Designing a minibinder against a DUF3298 domain-containing protein

The surface that the binder covers on this DUF3298 domain-containing protein from Actinomycetes includes an exposed strand edge, the end of the helix leading into it, and a neighbouring patch of aromatic and acidic side chains. The 87-residue binder lays a long loop along the strand and sets its second helix against the patch.

Target sequence, possibly one domain of the protein: MTGHGLRLPTGLTRRARAYLTAYAVRRAVWSPEQHRRHWHRSGLPDAAIERLAAFQGRWGGLELPPTPEYEGGPLVLDAADPAVTDALGPHFEAGKPRQTVAYRFTVDGTGRFGILAQDSWVALHASTEGWVESAALRRLADSLPAEVRMATGPKIDGLPDRYGLRPLPEVAGLADGWWRGKDTLLAIYRGEARLFGNPQYQTAYLYLGIEDLTEHLRLGVS

Starting binder: GSREFRRSAVEILEEHKRELEPKPFVDLGGDERVIDRSNPEALRVYQAVLSLLWSIDAAKDKVGNEEIDRQIAEGLEYILEKIEELR

The two are predicted to dock like this:
């Protein structure tokens, strides 16, 4: 079932809802109640179970198109493998990777969406909504006529000021983010740089010369 | 061994990185590169090459770890398959 008739999570921009309607596919996964029964038998704390079950009720089974970043992102949003660690606090896997990568996609105890490797964790977005909003923006930006440039390394931190751009609040404030100007979009991806401790791995995409950008951001892809 | 395998993997990945790297935008002396929007799969493969190179570098103090080497080998195989699909 594509996105038509799909019940969508609340709290998304109109743009992100359009994205999910147009491109998301719902896959069969465990229901929130199946997760509750399973993890209660395993002795997982109730608070961890309810975070995982809430995620599953809101996102479970949604397959998004692969994005260019993070090896395409999770294959399907699907809660799994609740991990409780003393060093990093509670996490659960938010969906399996599409191919072999050095990290997993996880949600932490406060609902932040990010990437987890052996000994380190990086929050990409404050919520799963932020991950979805970022994916929707990338699909939109890639659909619009524009000159596109990329850059890597620590110098990208200066790009918002260099081009006079302001952050988009729904995707701002953590490792990854988006900025806009009158006809310009900028994406900055810092997750792998922070996870691996090397600012040379920061990546940015700059979209220049977009006509009617404000309208596109309001309405999204069609 | 592990060290020789990783050296070989990096050499292969660096060669494909050079082949797939977008062209520099030289007008401002910056580090910006112009994306060829006619081939989005090539960009995806380039990003995968970068990511695997970065993960190998991040694991350089864990040479000999069989699980890490297996993950590198799987990632490399995937990338090589995708490169063949671009041709």
């Amino acid at each position: 079932m594509t996105g038509h008739g799909l019940r969508l999570p609340t709290g998304l921009t109109r743009r992100a809802r359009a994205y999910l309607t147009a491109y998301a596919v719902r896959r069969a996964v465990w229901s929130p109640e199946q997760h509750r029964r399973h993890w209660h038998r395993s002795g997982l704390p109730d608070a961890a179970i309810e975070r995982l079950a809430a995620f599953q009720g809101r996102w479970g089974g949604l397959e998004l198109p692969p994005t260019p970043e993070y090896e395409g992102g999770p294959l399907v949003l699907d809660a799994a493998d609740p991990a409780v660690t003393d060093a990093l606090g509670p996490h659960f896997e938010a969906g399996k990777p599409r191919q072999t990568v050095a990290y997993r996609f996880t949600v932490d105890g406060t609902g932040r969406f990010g990437i987890l490797a052996q000994d380190s964790w990086v929050a990409l977005h404050a919520s799963t909504e932020g991950w979805v909003e970022s994916a929707a923006l990338r699909r939109l930006a890639d659909s619009l006529p524009a000159e596109v440039r990329m850059a890597t390394g620590p110098k990208i931190d200066g790009l918002p000021d260099r081009y006079g751009l302001r952050p988009l609040p729904e995707v701002a404030g953590l490792a990854d983010g988006w900025w806009r100007g009158k006809d310009t979009l900028l994406a900055i991806y810092r997750g792998e740089a922070r996870l691996f401790g090397n600012p040379q791995y920061q990546t940015a995409y700059l979209y220049l010369g977009i006509e009617d950008l404000t309208e596109h951001l309001r309405l999204g892809v069609s | 061994g592990s060290r020789e395998f990783r050296r070989s993997a990096v050499e292969i990945l660096e060669e494909h990185k050079r082949e797939l790297e977008p062209k520099p935008f030289v007008d401002l002396g910056g580090d910006e590169r112009v994306i060829d929007r006619s081939n989005p799969e090539a960009l995806r493969v380039y990003q995968a090459v970068l990511s695997l190179l970065w993960s190998i570098d991040a694991a350089k103090d864990k040479v000999g770890n069989e699980e890490i080497d297996r993950q590198i080998a799987e990632g490399l195989e995937y990338i090589l398959e995708k490169i063949e699909e671009l041709r």

All structures and effects on binding described here are computed predictions, not laboratory measurements. Each variant is made from the running best and compared with it.

Q: Binder loop residue Ile35 forms a backbone hydrogen bond with target Val148 and rests against Val148, Arg149 and Met150. What does Ile35 to Trp do?

A: The modelled interface deteriorates sharply, so Ile stays. Trp keeps only the Val148 contacts, while binder Asp31 loses target Lys155 and binder Glu32 loses target Arg162 and Tyr163. The bulky ring probably displaces the loop.

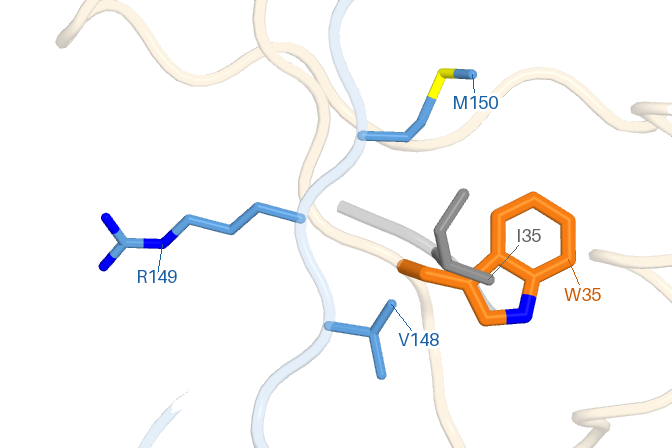
Ile35 to Trp beside target Val148, Arg149 and Met150, with the old side chain gray, the new one orange and target residues blue. In every panel, a dashed line is a polar contact in that particular model; some don't hold up in repeat predictions, and the text doesn't count them.

Q: Ile68, in the binder's third helix, has no lasting target contact. How does Ile68 to Thr fare?

A: It is expected to hurt and is dropped. Thr makes no lasting contact either, so contacts do not explain this. A smaller, polar residue may support the binder's fold less well.

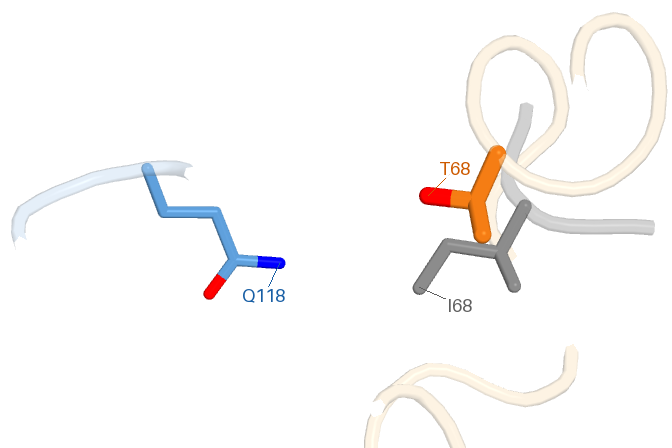
Ile68 to Thr, with target Gln118.

Q: Gln47, in the binder's second helix, hydrogen-bonds to target Tyr205, while Glu15 and Lys82, in its first and third helices, have no regular target partners. What follows from Glu15 to Arg, Gln47 to Met and Lys82 to Arg together?

A: The modelled interface improves, making this the running best. Met47 lies against target Pro68 and Thr203, and binder Leu43 gains Pro68, although binder Asp31 loses its salt bridge to target Lys155. Better nonpolar packing is plausible, but no single change can be credited.

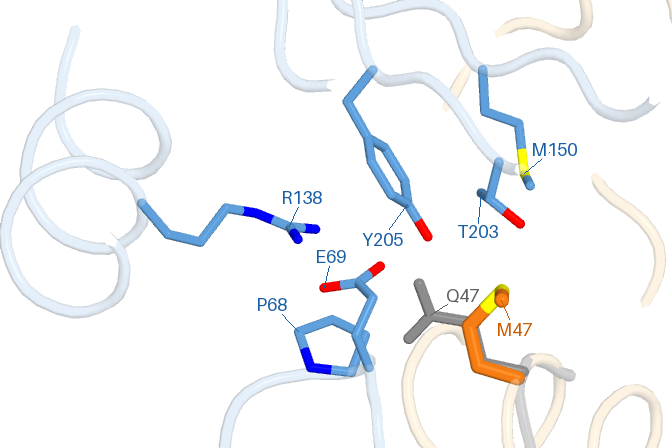
Gln47 to Met among target Pro68, Met150, Thr203 and Tyr205.

Q: Binder loop residue Asp31 now only grazes target Met150 and Ala151. What comes of Asp31 to Glu?

A: The prediction is about level, and Asp stays. The longer acid forms a salt bridge with target Lys155, but contacts elsewhere come and go, with binder Leu43 leaving target Pro68. Gains and losses may cancel.

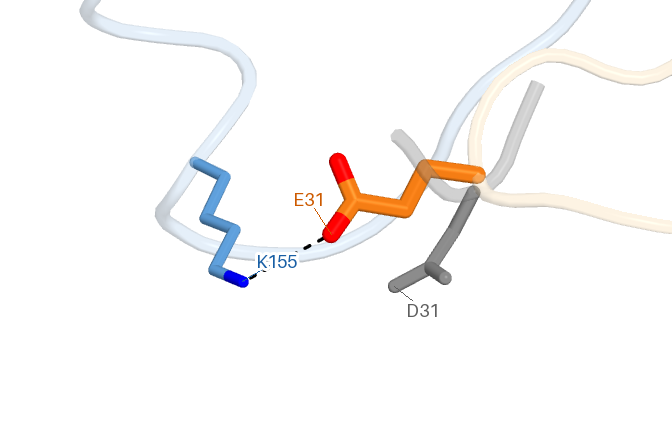
Asp31 to Glu, with target Lys155.

Q: Leu28, also in the binder's loop, brushes target Arg162. What about Leu28 to Phe?

A: The modelled interface is much the same, so the change is not kept. Phe only skims target Arg149 and Arg162, apparently too peripheral to bury much of its ring.

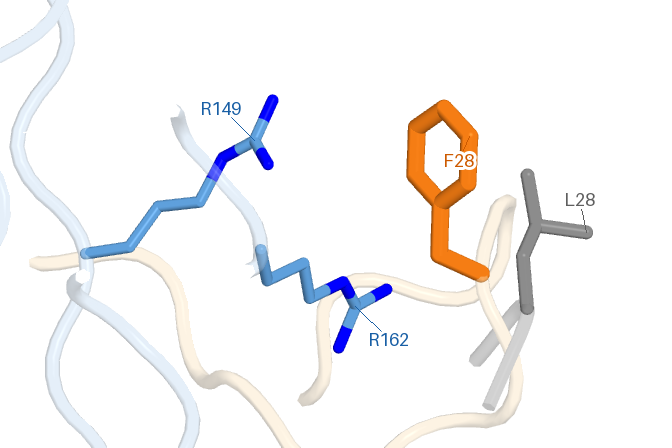
Leu28 to Phe near target Arg149 and Arg162.

Q: Binder Ile35 still lies along target Val148, Arg149 and Met150. How does Ile35 to Val compare?

A: It makes little predicted difference, and Ile remains. Val preserves the backbone bond and the packing, and binder Asp31 regains target Lys155. A compact branched side chain seems to fit where Trp does not.

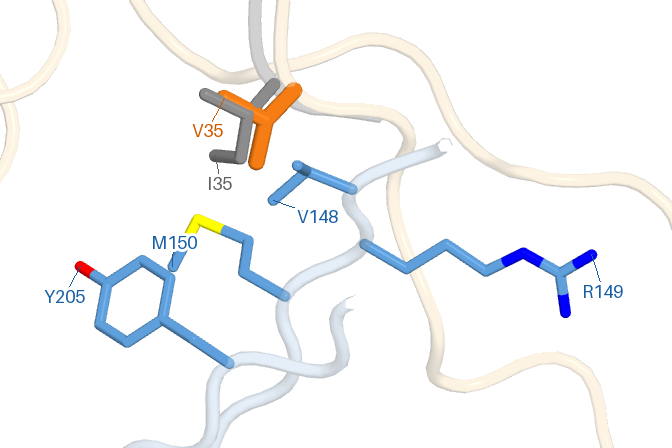
Ile35 to Val, with target Val148, Arg149, Met150 and Tyr205.

Q: Binder loop residue Arg37 hydrogen-bonds to the backbone of target Ala141, Asp142, Leu144 and Ala146 and leans on Val148. In the binder's second helix, Leu43 touches target Pro68 and Tyr205, and Ser55 touches target Phe196. What happens with Arg37 to Gly, Leu43 to Gln and Ser55 to Ala?

A: The combination is expected to hurt greatly and is discarded. The binder can no longer be placed reliably on the target. Losing the arginine's hydrogen bonds and the leucine's nonpolar surface could both contribute, but the changes are not separated here.

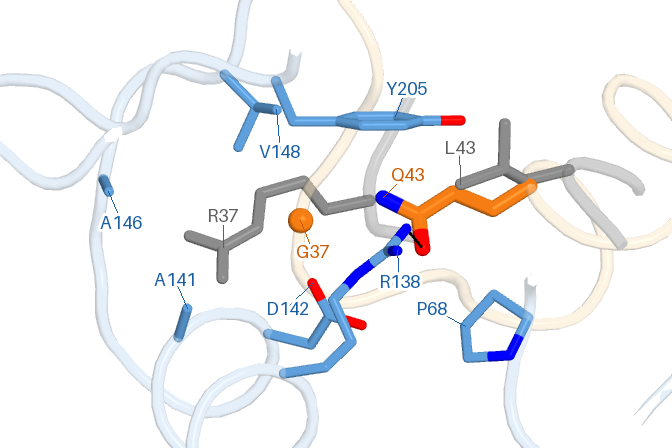
Arg37 to Gly and Leu43 to Gln, with target Pro68, Asp142, Val148 and Tyr205.

Q: Binder Arg37 meets the target backbone where a helix ends. What does Arg37 to His do alone?

A: A large deterioration of the modelled interface follows, so Arg stays. His touches target Asp142 and Val148 but makes none of the backbone hydrogen bonds. A helix end exposes carbonyl oxygens, which probably favor arginine's long reach, positive charge and spread of donors.

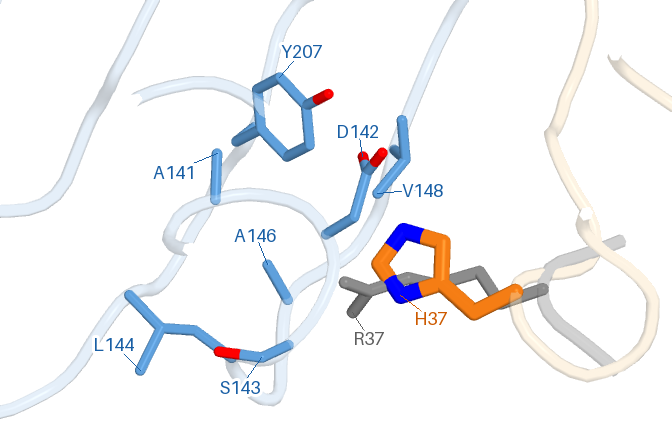
Arg37 to His among target Ala141, Asp142, Leu144, Ala146 and Val148.

Q: In the binder's loop, Phe25 touches target Arg149, and Glu32 forms salt bridges with target Arg149 and Arg162 and a hydrogen bond with Tyr163. Ala58, in the binder's second helix, meets target Phe196. What results from Phe25 to Val, Glu32 to Lys and Ala58 to Val?

A: The modelled interface deteriorates severely, and none is kept. No dependable bound arrangement emerges. Lys facing the target arginines would likely be repelled, though either valine could also contribute.

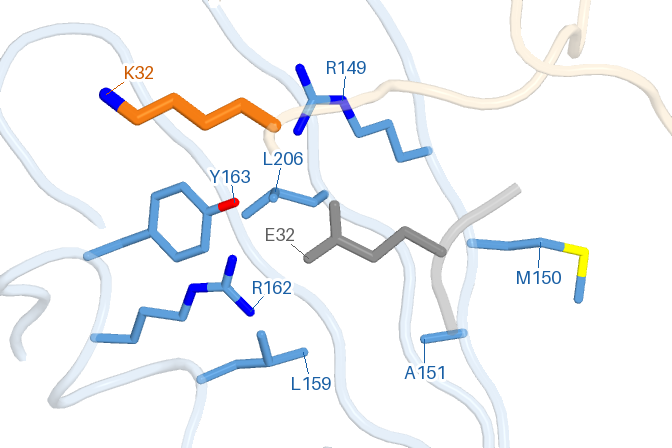
Glu32 to Lys near target Arg149, Arg162 and Tyr163, with the variant overlaid on the earlier design's pose.

Q: Ala48, in the binder's second helix, is just within reach of target Glu71. What is the effect of Ala48 to Thr?

A: It is expected neither to help nor to hurt, and Ala stays. Thr touches and hydrogen-bonds to Glu71, and binder Asp31 again pairs with target Lys155. Such polar contacts may only repay the cost of displacing water.

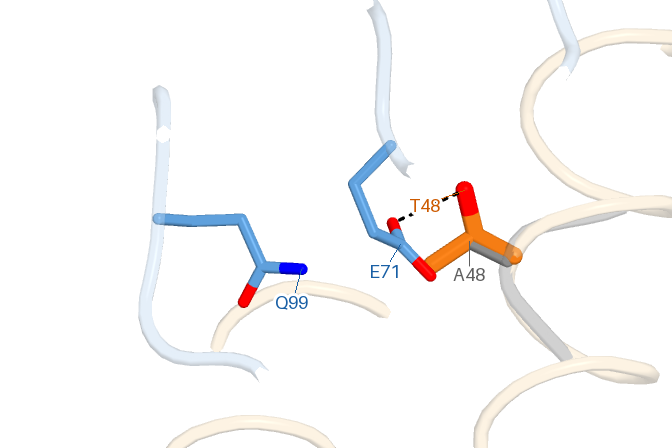
Ala48 to Thr, with target Glu71 and Gln99.

Q: Binder Ser51, a turn further along, hydrogen-bonds to target Glu71 and Glu192. How does Ser51 to Tyr fare?

A: The modelled interface deteriorates, so Ser is retained. Tyr loses both bonds and makes only glancing contact with target Pro68, Glu69, Glu71 and Glu192. Its ring probably carries the hydroxyl too far out for this acidic site.

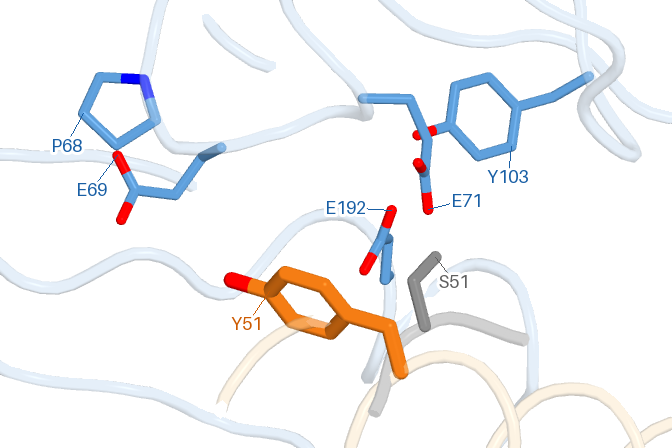
Ser51 to Tyr among target Pro68, Glu69, Glu71 and Glu192.

Q: Binder Ile35 lies on the target strand, Arg37 bonds to the helix end before it, and Leu43 touches target Pro68 and Tyr205. What do Ile35 to Ala, Arg37 to Met and Leu43 to Met do together?

A: They are expected to hurt badly and are set aside. The binder's position becomes uncertain. Met cannot supply arginine's side-chain hydrogen bonds and Ala offers less packing than Ile, but each change's share is unknown.

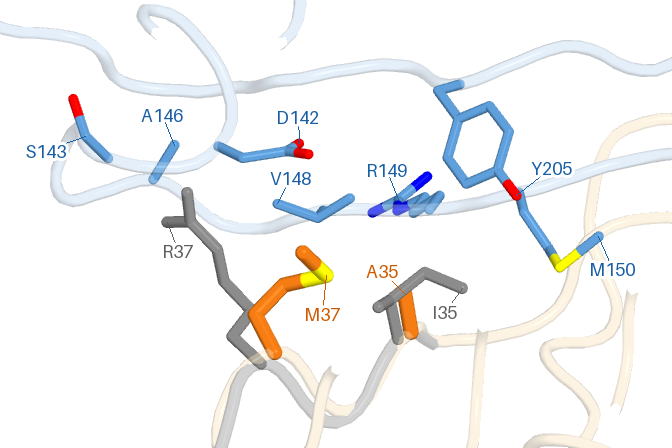
Arg37 to Met and Ile35 to Ala, with target Asp142, Ala146, Val148 and Met150.

Q: Arg44, in the binder's second helix, rests against target Pro66 and Pro68. What follows from Arg44 to Ser?

A: The modelled interface improves, and this variant becomes the running best. Ser keeps only Pro68, and no new contact explains the gain. Perhaps a long, charged side chain is costly to confine against prolines that cannot balance its charge.

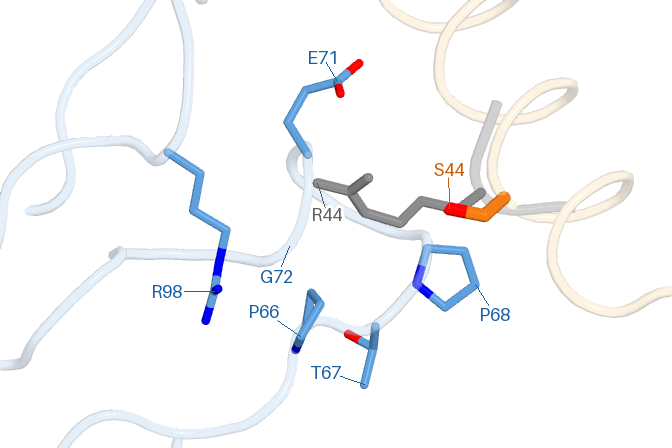
Arg44 to Ser near target Pro66, Thr67, Pro68 and Arg98.

Q: Binder Arg37 still bonds to the backbone of target Ala141, Asp142, Leu144 and Ala146. What about Arg37 to Glu?

A: This is expected to hurt a great deal and is not adopted. The prediction finds no convincing placement for the binder. A carboxylate cannot donate hydrogen bonds to carbonyl oxygens and is probably repelled near target Asp142.

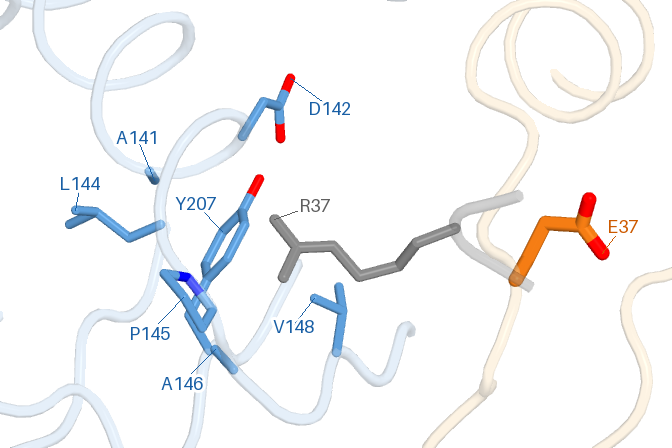
Arg37 to Glu near target Ala141, Asp142, Leu144 and Ala146, with the variant overlaid on the earlier design's pose.

Q: Tyr46, in the binder's second helix, sits against target Met150. What does Tyr46 to Met do?

A: The modelled interface deteriorates, and Tyr stays. Met46 hardly reaches Met150, and the binder's loop contacts shift: Phe25 and Ile35 trade target Arg149 for Met150 and Tyr205 respectively, while binder Val34 gains target Glu147. The broad aromatic ring probably covers Met150 better than a flexible chain does.

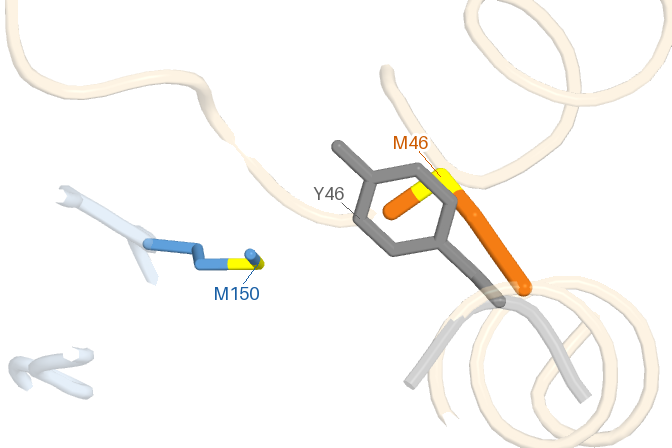
Tyr46 to Met, with target Met150.

Q: Pro24, at the end of the binder's first helix, makes no persistent target contact. What comes of Pro24 to Val?

A: The change is expected to help and joins the running best. Val24 also stays off the target, while binder Phe25, Val34 and Ile35 shift contacts just as they do with Tyr46 to Met. Since that variant fares worse, the shift alone cannot explain the gain. Removing proline's backbone constraint may let the adjoining loop settle more comfortably.

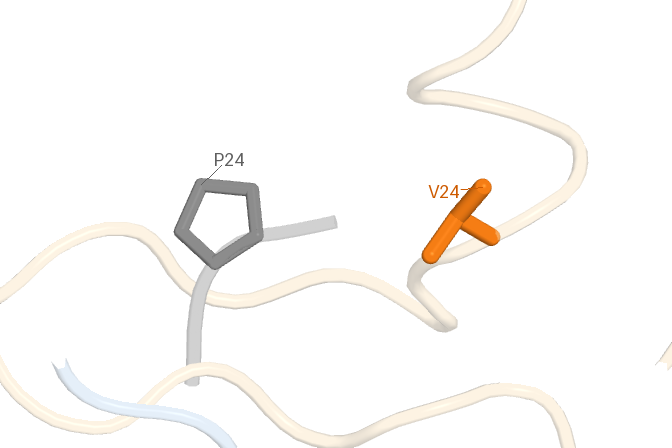
Pro24 to Val, with the old binder overlaid on the new pose and no target residue near enough to draw.

Q: Binder Ile35 now touches target Val148, Met150 and Tyr205, and binder Arg37 keeps its bonds to the target backbone. Trp54, in the binder's second helix, lies against target Glu192, Phe196 and Tyr201. What happens with Ile35 to Met, Arg37 to Tyr and Trp54 to Ile?

A: The modelled interface deteriorates greatly, so the running best stands. Met35 and Ile54 retain their partners, but Tyr37 keeps only Val148. Binder Leu43 and Met47 also leave target Pro68, and Leu43 leaves Tyr205. The lost arginine bonds are a likely contributor, given the single changes at position 37, though the other changes may matter too.

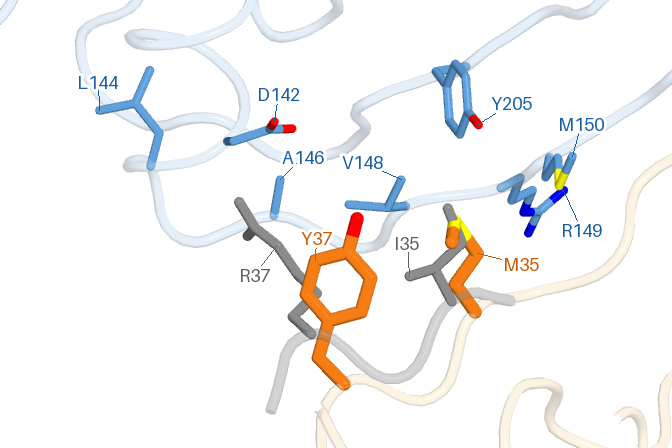
Arg37 to Tyr and Ile35 to Met, with target Asp142, Val148, Met150 and Tyr205.

The best design overall carries Glu15 to Arg, Pro24 to Val, Arg44 to Ser, Gln47 to Met and Lys82 to Arg. Its interface is confidently modelled and is predicted to be far better than the starting one.

Final binder: GSREFRRSAVEILERHKRELEPKVFVDLGGDERVIDRSNPEALSVYMAVLSLLWSIDAAKDKVGNEEIDRQIAEGLEYILERIEELR

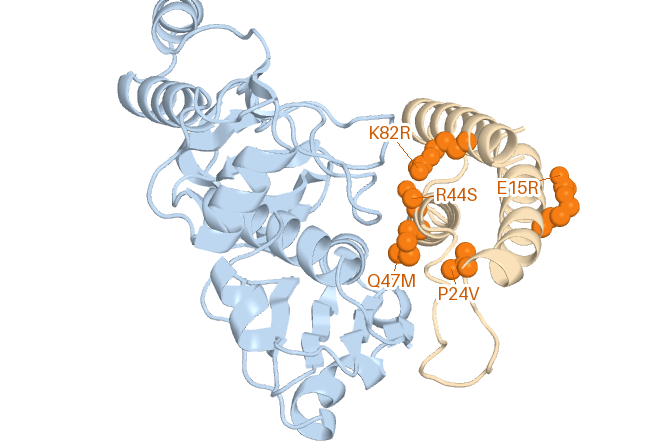
The final complex, with the target pale blue, the binder pale orange and side chains that differ from the start as orange spheres.

Against this target, the predictions favor a binder loop that pairs with the strand edge and is anchored on either side. The backbones of binder Arg33 and Ile35 bond to target Met150 and Val148, and position 35 suits a compact branched residue, Ile or Val. The clearest preference is for binder Arg37, which donates hydrogen bonds to the target backbone between Ala141 and Ala146; every variant replacing it is predicted to be far worse. On the other side, acidic binder Glu32 complements target Arg149 and Arg162, although it is never changed alone.

Along the binder's second helix, the favored design puts nonpolar Leu43 and Met47 by target Pro68, aromatic Tyr46 near target Met150, and the small hydroxyl of Ser51 by target Glu192. Binder Trp54 covers target Phe196 and Tyr201, though its role, like those of Leu43 and Met47, is inferred from contacts and combined changes. The predictions also prefer Ser to Arg at binder position 44 and, away from direct contact, Val to Pro at 24 and Ile to Thr at 68.

Extra polar contacts from binder positions 31 and 48 bring no clear predicted benefit. The predictions argue against replacing Arg37, putting a large ring at 35 or 51, removing the ring at 46 and, less certainly, reversing the charge at 32.